# Fitting a nanobody to the surface of YafJ

This site on YafJ, a glutamine amidotransferase from Pseudomonadota, poses a problem of mixed chemistry. Leucines and valines from strands, a helix and a loop lie among polar side chains and backbone groups. A binder has to cover the oily parts without leaving buried polar groups short of hydrogen bonds.

Target sequence: MCQLLAMNSSKPAALGFSFAGFAERGGRTDEHRDGWGIAYHSGSGCTLLTDHLAAIDSPLAAQVQQHPVKAKNIVAHIRKATQGRIAPENTHPFARELWGKTWSFAHNGDLKTWRAPANAHYQASGDTDSEQAFCHLLARLRTQFPAGEPARAALRAAIAEVAKDIAAHGTFNFILSDGELLFAHCSTHLHYVIREYPFSVAQLIDCERSIDFRQHNHLDDRIAVIATHPLTQNEDWLAFAPGELKLFAGGTLLPANDAAPQGVYIQISY

Starting nanobody: EVQLVESGGGVVQPGGSLRLSCVASRIFNSNSVFAWYRQTPGNQRDWLATILLADYTFYADSVKGRFTVSRDNAKNTVYLQMNSLRPEDTALYYCRDDQHQYWGQGTLVTVSS

Predicted structure:
Amino acid sequence: MCQLLAMNSSKPAALGFSFAGFAERGGRTDEHRDGWGIAYHSGSGCTLLTDHLAAIDSPLAAQVQQHPVKAKNIVAHIRKATQGRIAPENTHPFARELWGKTWSFAHNGDLKTWRAPANAHYQASGDTDSEQAFCHLLARLRTQFPAGEPARAALRAAIAEVAKDIAAHGTFNFILSDGELLFAHCSTHLHYVIREYPFSVAQLIDCERSIDFRQHNHLDDRIAVIATHPLTQNEDWLAFAPGELKLFAGGTLLPANDAAPQGVYIQISY
Amino acid sequence: EVQLVESGGGVVQPGGSLRLSCVASRIFNSNSVFAWYRQTPGNQRDWLATILLADYTFYADSVKGRFTVSRDNAKNTVYLQMNSLRPEDTALYYCRDDQHQYWGQGTLVTVSS
Repeated sequence: MCQLLAMNSSKPAALGFSFAGFAERGGRTDEHRDGWGIAYHSGSGCTLLTDHLAAIDSPLAAQVQQHPVKAKNIVAHIRKATQGRIAPENTHPFARELWGKTWSFAHNGDLKTWRAPANAHYQASGDTDSEQAFCHLLARLRTQFPAGEPARAALRAAIAEVAKDIAAHGTFNFILSDGELLFAHCSTHLHYVIREYPFSVAQLIDCERSIDFRQHNHLDDRIAVIATHPLTQNEDWLAFAPGELKLFAGGTLLPANDAAPQGVYIQISY
Repeated sequence: EVQLVESGGGVVQPGGSLRLSCVASRIFNSNSVFAWYRQTPGNQRDWLATILLADYTFYADSVKGRFTVSRDNAKNTVYLQMNSLRPEDTALYYCRDDQHQYWGQGTLVTVSS
């Protein structure tokens, strides 16, 4: 299965440290060798970098780690192909326009024989189940809200309903962002951490790198990092429950009435 | 049909400079991503430089400090300024658009005395 990495931040922030650990799973600490991609949300649009090379072999991935491209929402993916050819058009994240802004999407899982119903608005460019699911999700939102983007609560409920429908057919862990909001849905494995004052030193699990966030952040910075599996040894990663949809904005987890904090530490492996 | 046309290649002495241009048939926007590659006979194309968002440029270690990528959105053109050229920079140089969908025809750079 693929792996996901995402960030939702109060201010534009870089994800190079976390991406460095994540990229190690793209061929050294794990088997995700079938390409990688990263989306940076900027304004109402989205900038995608993708590579068919394994992340550990990609000079472009090395530059992403070293250079601080900053954004409020970043979505990244390392691929272990289950459906679709190894080709640029099948590399996550995917991006499409809805309500005057670009949405990005990355999926970890296998939807088996499920195929999206045809729709008039969004056509898959490649042959992955993931792109079909993304196109279907946006078509459902557009049809349900023909007057335009609804209030946040209605949007969250609609996305949760589509996620439940698709997840009935297989594994549907995903990240979805519009450049301000970040939705994260868990079927099997998904974790998050909130980096905020007091900041600390973090160590990567997948390589011998550390960072002192106390030297890189201001007191009012808030950064949510979401990953399939925890990336650091000494941060308090929290697990999603299967079937759970969480919404992040401004670097924080937004409450639902039933979204009380769960577990404090993660010892999960797969 | 989307076309990319590279130009500016030629013969130059070691230590010299060249500026390559790539004109695209599609309109650029602020989220467009372009890259430069080069290829020697019998080898795969090597990534050299990428430009995304006006403020960010990425370079391969072999060219960092010598090559500069830039763009002019009004002209739908991407540039590669190559300085301090070496014989090992001799190659066919290609530009590519942001989804790796299209390659130009290439422009030949020869660095020899």

All structures here, and all verdicts on whether a substitution helps, hurts or leaves binding alone, are computed rather than measured. Numbering runs sequentially along each chain, with no antibody scheme applied. Each mutant is built on the baseline, the best design so far, and compared with it. Substitutions are always in the nanobody, whose binding loops are CDR1, CDR2 and CDR3.

## V33A and Q101N

V33 in CDR1 rests on target T47, while Q101 in CDR3 has no regular partner. What happens when both are shortened?

Result: The modelled interface improves, and this mutant becomes the baseline. A33 only grazes target T47, L48 and L49, but N101 meets target P88 and nanobody F58 reaches target V64. Either substitution could be responsible.

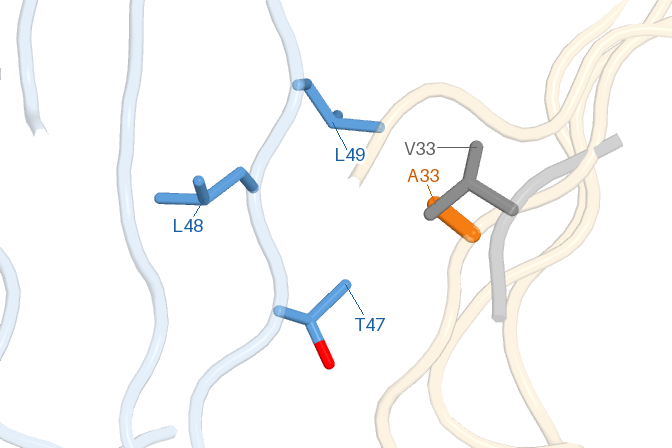
V33A, with the old side chain gray, the new one orange, and target T47, L48 and L49 blue. In every panel, a dashed line is a polar contact in that particular model; only those that persist from model to model count as bonds in the text.

## N31H and Y56I

N31 in CDR1 touches target G45 and C46 and hydrogen-bonds with S42 and T47. Y56 in CDR2 lies against target V69 and bonds to the K70 backbone. How do histidine and isoleucine compare?

Result: By the model, this mutant is less likely to bind, so it is dropped. H31 keeps the hydrogen bonds, but I56 loses its bond and only brushes target V69, while nanobody L52 leaves target Y40. Those losses may explain the decline.

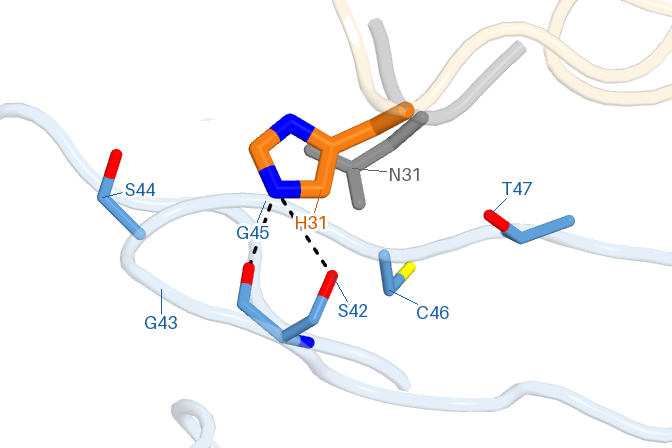
N31H beside target S42 through T47.

## F58L

F58 in CDR2 spans target L49, L60, Q63, V64, H67 and V69. What does leucine do in its place?

Result: The modelled interface deteriorates sharply, and F58 stays. No reliable binding arrangement emerges. In this baseline, the nanobody may depend on the ring's broad coverage of a largely hydrophobic patch.

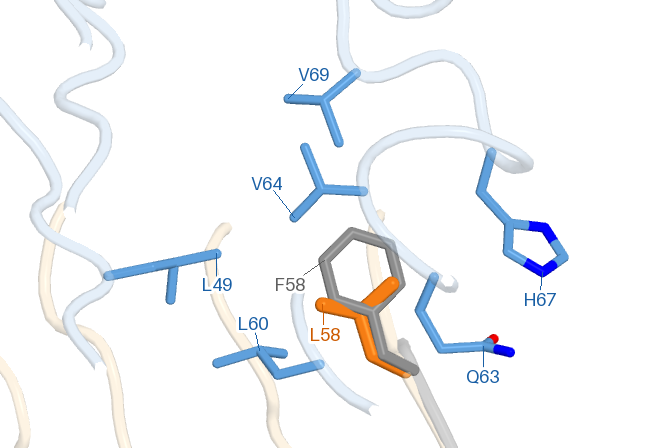
F58L laid onto the baseline pose, near target L49, L60, Q63 and H67.

## L53Y and Y59W

In CDR2, L53 sits on target T47 and Y59 skims target Q63. What comes of enlarging both?

Result: The modelled interface is about as good as before, and neither substitution is kept. Y53 adds target Y40, S42, V69 and a hydrogen bond to the K70 backbone, while W59's backbone bonds to target Q63. Nanobody L52 trades target Y40 for V69. Extra contacts need not make a better design.

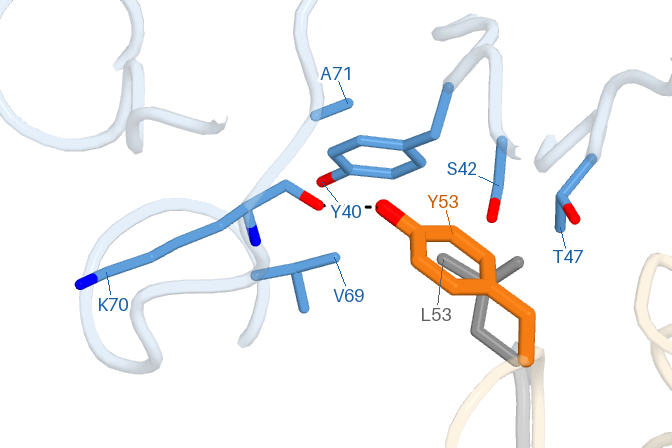
L53Y with target Y40, S42, T47, V69 and K70.

## D98F

D98 in CDR3 makes only glancing contact with target L48 and L49. How does an aromatic ring compare with its carboxylate?

Result: The mutant is far more likely to bind, by the model, and becomes the baseline. F98 settles against target L48, L49 and L60. It probably shields these leucines from water while removing a charge that is costly to bury.

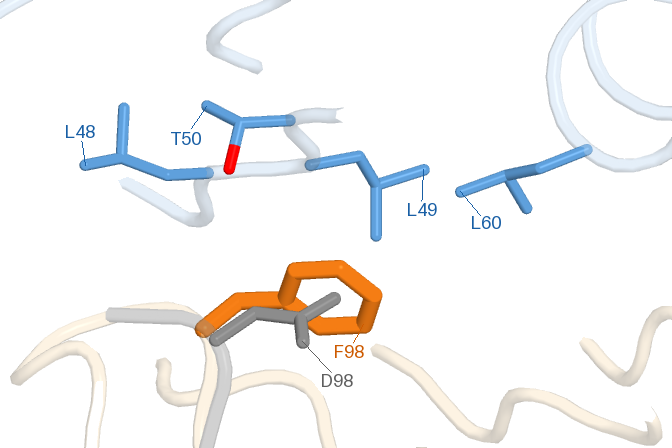
D98F beside target L48, L49, T50 and L60.

## A33Q and R96K

A33 lightly touches target T47 through L49. R96 in CDR3 hydrogen-bonds to both the backbone and side chain of target T50. What if they become glutamine and lysine?

Result: Binding is much less likely, by the model, and the baseline stands. The mutant cannot be placed with confidence. Glutamine may crowd the target strand, or lysine may fail to reproduce arginine's hydrogen bonds.

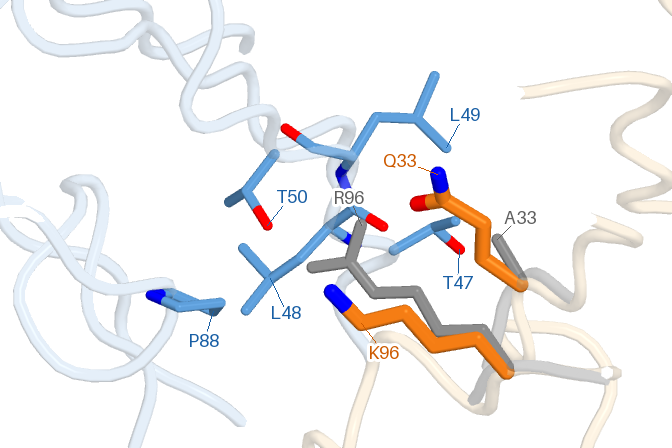
A33Q and R96K overlaid on the baseline pose, with target T47 through T50 and P88.

## L53V, F58W, F98M and N101R

In CDR2, L53 touches target T47, and F58 now meets target Q63, H67 and V69. In CDR3, F98 covers the target's leucines and N101 its P88. How do these substitutions fare together?

Result: The modelled interface deteriorates greatly, so none is kept. W58 spreads further and R101 bonds to the target backbone around P88. However, M98 retains only target L49, nanobody L52 loses target Y40 and T47, and nanobody Y56 loses its hydrogen bond. Thinner coverage of the leucines by residue 98 is one possible cause.

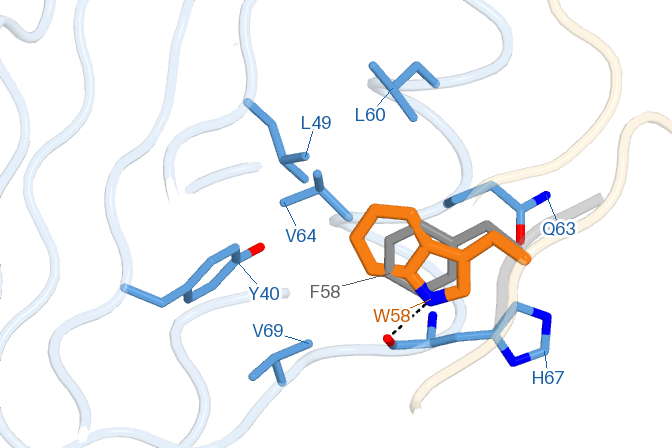
F58W among target L49, L60, Q63, V64 and H67.

## A33G, L53I, F58R and F98Y

A33 and L53 lie by target T47, F58 by target Q63, H67 and V69, and F98 on the target's leucines. What follows from replacing them all?

Result: By the model, the mutant is far less likely to bind, and it is set aside. There is no dependable pose to inspect. Adding a charge and a hydroxyl near hydrophobic surface could be costly, as could glycine's flexibility.

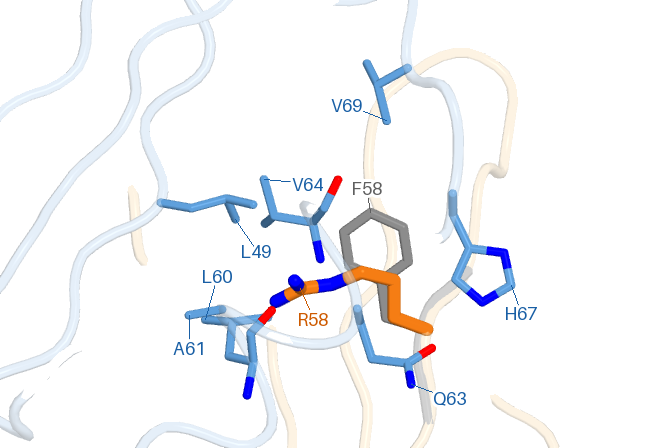
F58R placed on the baseline pose, near target L49, L60, Q63, H67 and V69.

## L52I and Y56F

L52 in CDR2 contacts target Y40, T47 and L49, while Y56 touches target V69 and bonds to the K70 backbone. What is the effect of moving a branch and removing a hydroxyl?

Result: The modelled interface holds roughly steady, and the baseline stays. I52 gives up target Y40, F56 touches target H67 and V69 without the bond, and nanobody N31 gains a bond to target T47. The tyrosine's hydrogen bond therefore seems dispensable here.

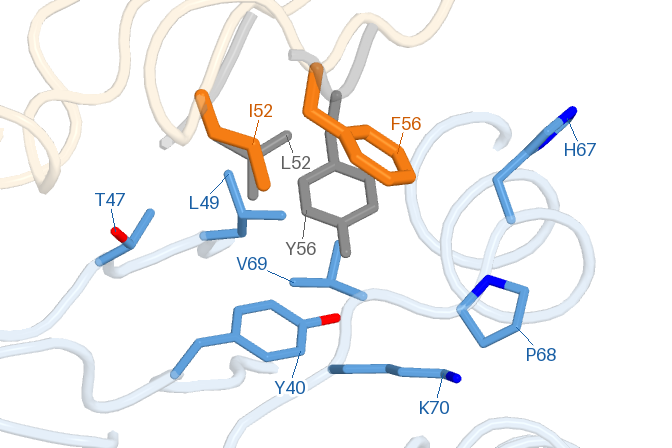
L52I and Y56F with target Y40, T47, L49, H67, V69 and K70.

## A54G

A54 in CDR2 has no consistent contact with the target. Does its methyl group matter?

Result: Predicted binding is essentially unchanged, and alanine stays. Glycine finds no partner either, suggesting that the methyl contributes little.

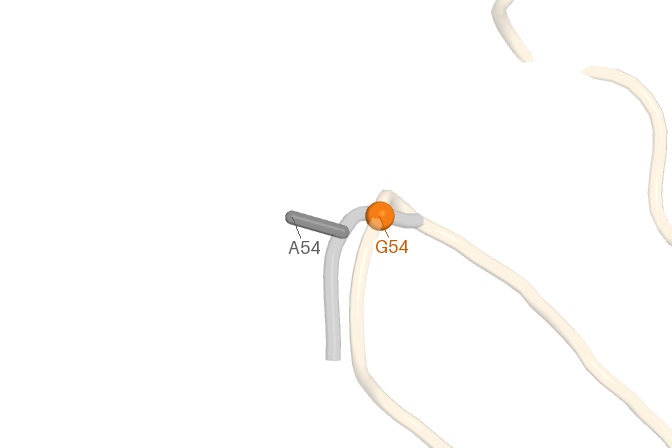
A54G, with no target residue close enough to draw.

## F28I, S32D, Y56I and F58L

F28 and S32 in CDR1 lack stable target contacts. Y56 engages target V69 and K70, and F58 rests on target Q63, H67 and V69. What does this combination do?

Result: The modelled interface improves, and all four substitutions enter the baseline. I28 and D32 remain unengaged, I56 touches target V69, and L58 keeps target Q63 and H67. Nanobody framework residue K64 gains a hydrogen bond to target Q63, although L52 loses target L49 and F98 loses target L48.

These contacts do not readily explain the gain. F58L alone was very damaging earlier, so its effect apparently depends on its surroundings. Perhaps F98 now covers target L49 and L60 in its stead.

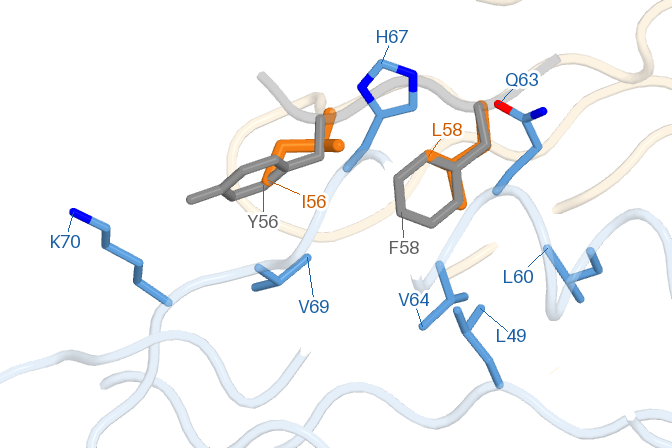
F58L and Y56I near target L49, L60, Q63, H67, V69 and K70.

## L58N and N101D

L58 leans on target Q63 and H67, and N101 on target P88. How do an amide and a carboxylate suit these spots?

Result: The modelled interface deteriorates severely, and the mutant is discarded. Its placement is uncertain. Position 58 may still need a hydrophobic side chain, or a charge may sit poorly against the target's proline.

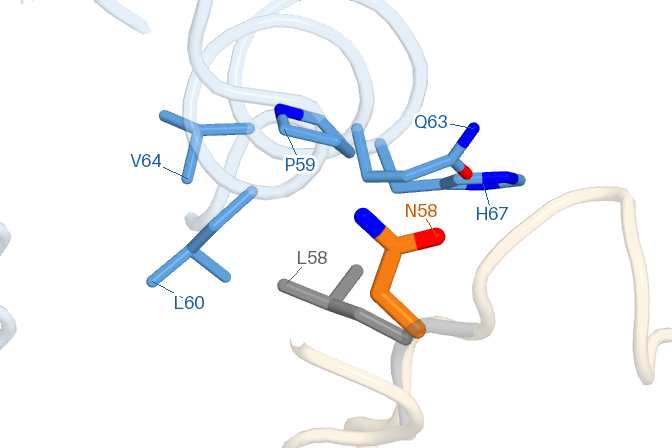
L58N superimposed on the baseline pose, with target P59, L60, Q63, V64 and H67.

## T50M

The nanobody's own T50, in CDR2, just reaches target L49 and L60. What does a longer, oilier methionine do?

Result: It makes the nanobody far less likely to bind, by the model, so threonine stays. M50 does press against both leucines, but nanobody K64 loses its bond to target Q63. The added bulk may disturb the neighbouring fit.

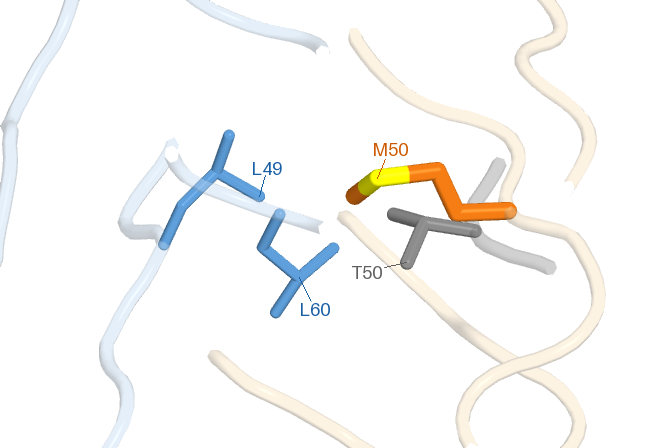
T50M beside target L49 and L60.

## R96N and F98H

R96 hydrogen-bonds to target T50, and F98 covers target L49 and L60. What changes with asparagine and histidine?

Result: The modelled interface deteriorates, and both substitutions are dropped. N96 loses regular contact with the target. H98 touches target L49 and T50 and bonds to the latter's backbone, but leaves target L60. Nanobody Q99 picks up target L48. These gains seem not to repay the lost bonds and hydrophobic cover.

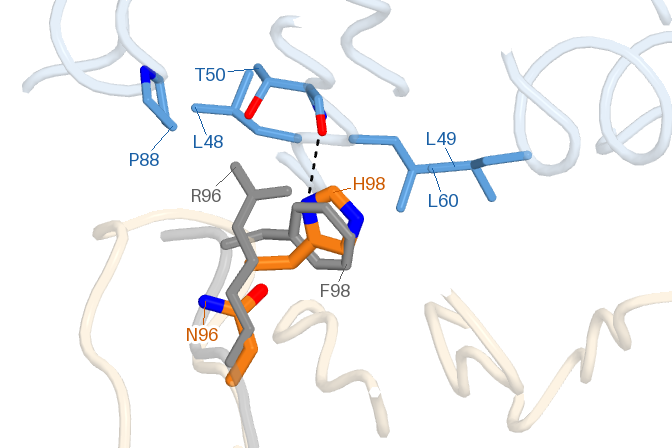
F98H and R96N with target L48, L49, T50, L60 and P88.

## H100R

H100 in CDR3 has no lasting target contact. Does a longer, positively charged side chain make a difference?

Result: The mutant is about as likely to bind, by the model, and is not adopted. Nanobody Q99 gains contact with target L48, but R100 remains without a partner, which probably explains the lack of effect.

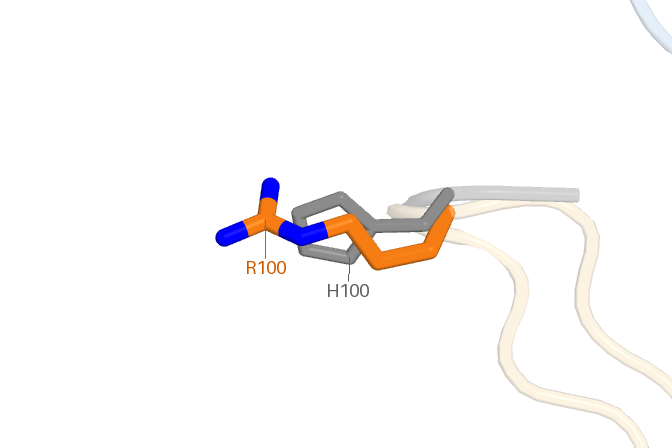
H100R, with no target residue near enough to show.

## The best design

The best design carries F28I, S32D, V33A, Y56I, F58L, D98F and Q101N. Its interface is confidently predicted, and by the model it is far more likely to bind than the starting nanobody.

Final sequence: EVQLVESGGGVVQPGGSLRLSCVASRIINSNDAFAWYRQTPGNQRDWLATILLADITLYADSVKGRFTVSRDNAKNTVYLQMNSLRPEDTALYYCRDFQHNYWGQGTLVTVSS

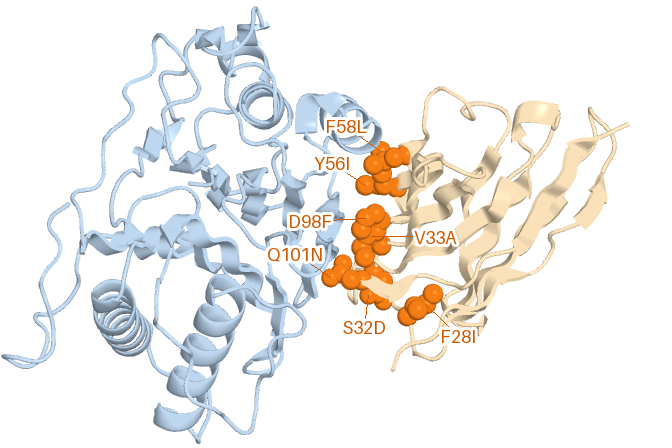
The final complex, with the target pale blue, the nanobody pale orange and side chains that differ from the start as orange spheres.

## What this target wants from a binder

The predictions most clearly favor phenylalanine at nanobody position 98, against target L49 and L60. They also appear to favor R96 for hydrogen bonding to target T50, although it is never replaced on its own.

Hydrophobic side chains carry much of the rest: framework W47 on the target helix, L52 and L53 on target T47, I56 on target V69, and phenylalanine or, in a suitable background, leucine at 58. Among the polar residues, N31 and K64 hydrogen-bond to target T47 and Q63, and N101 rests on target P88. Positions 54 and 100 seem indifferent to the substitutions tried.

The predictions argue against methionine at nanobody position 50. More tentatively, since these substitutions come in combinations, they favor keeping alanine at 33 and avoiding polar or charged side chains at 58 and 98.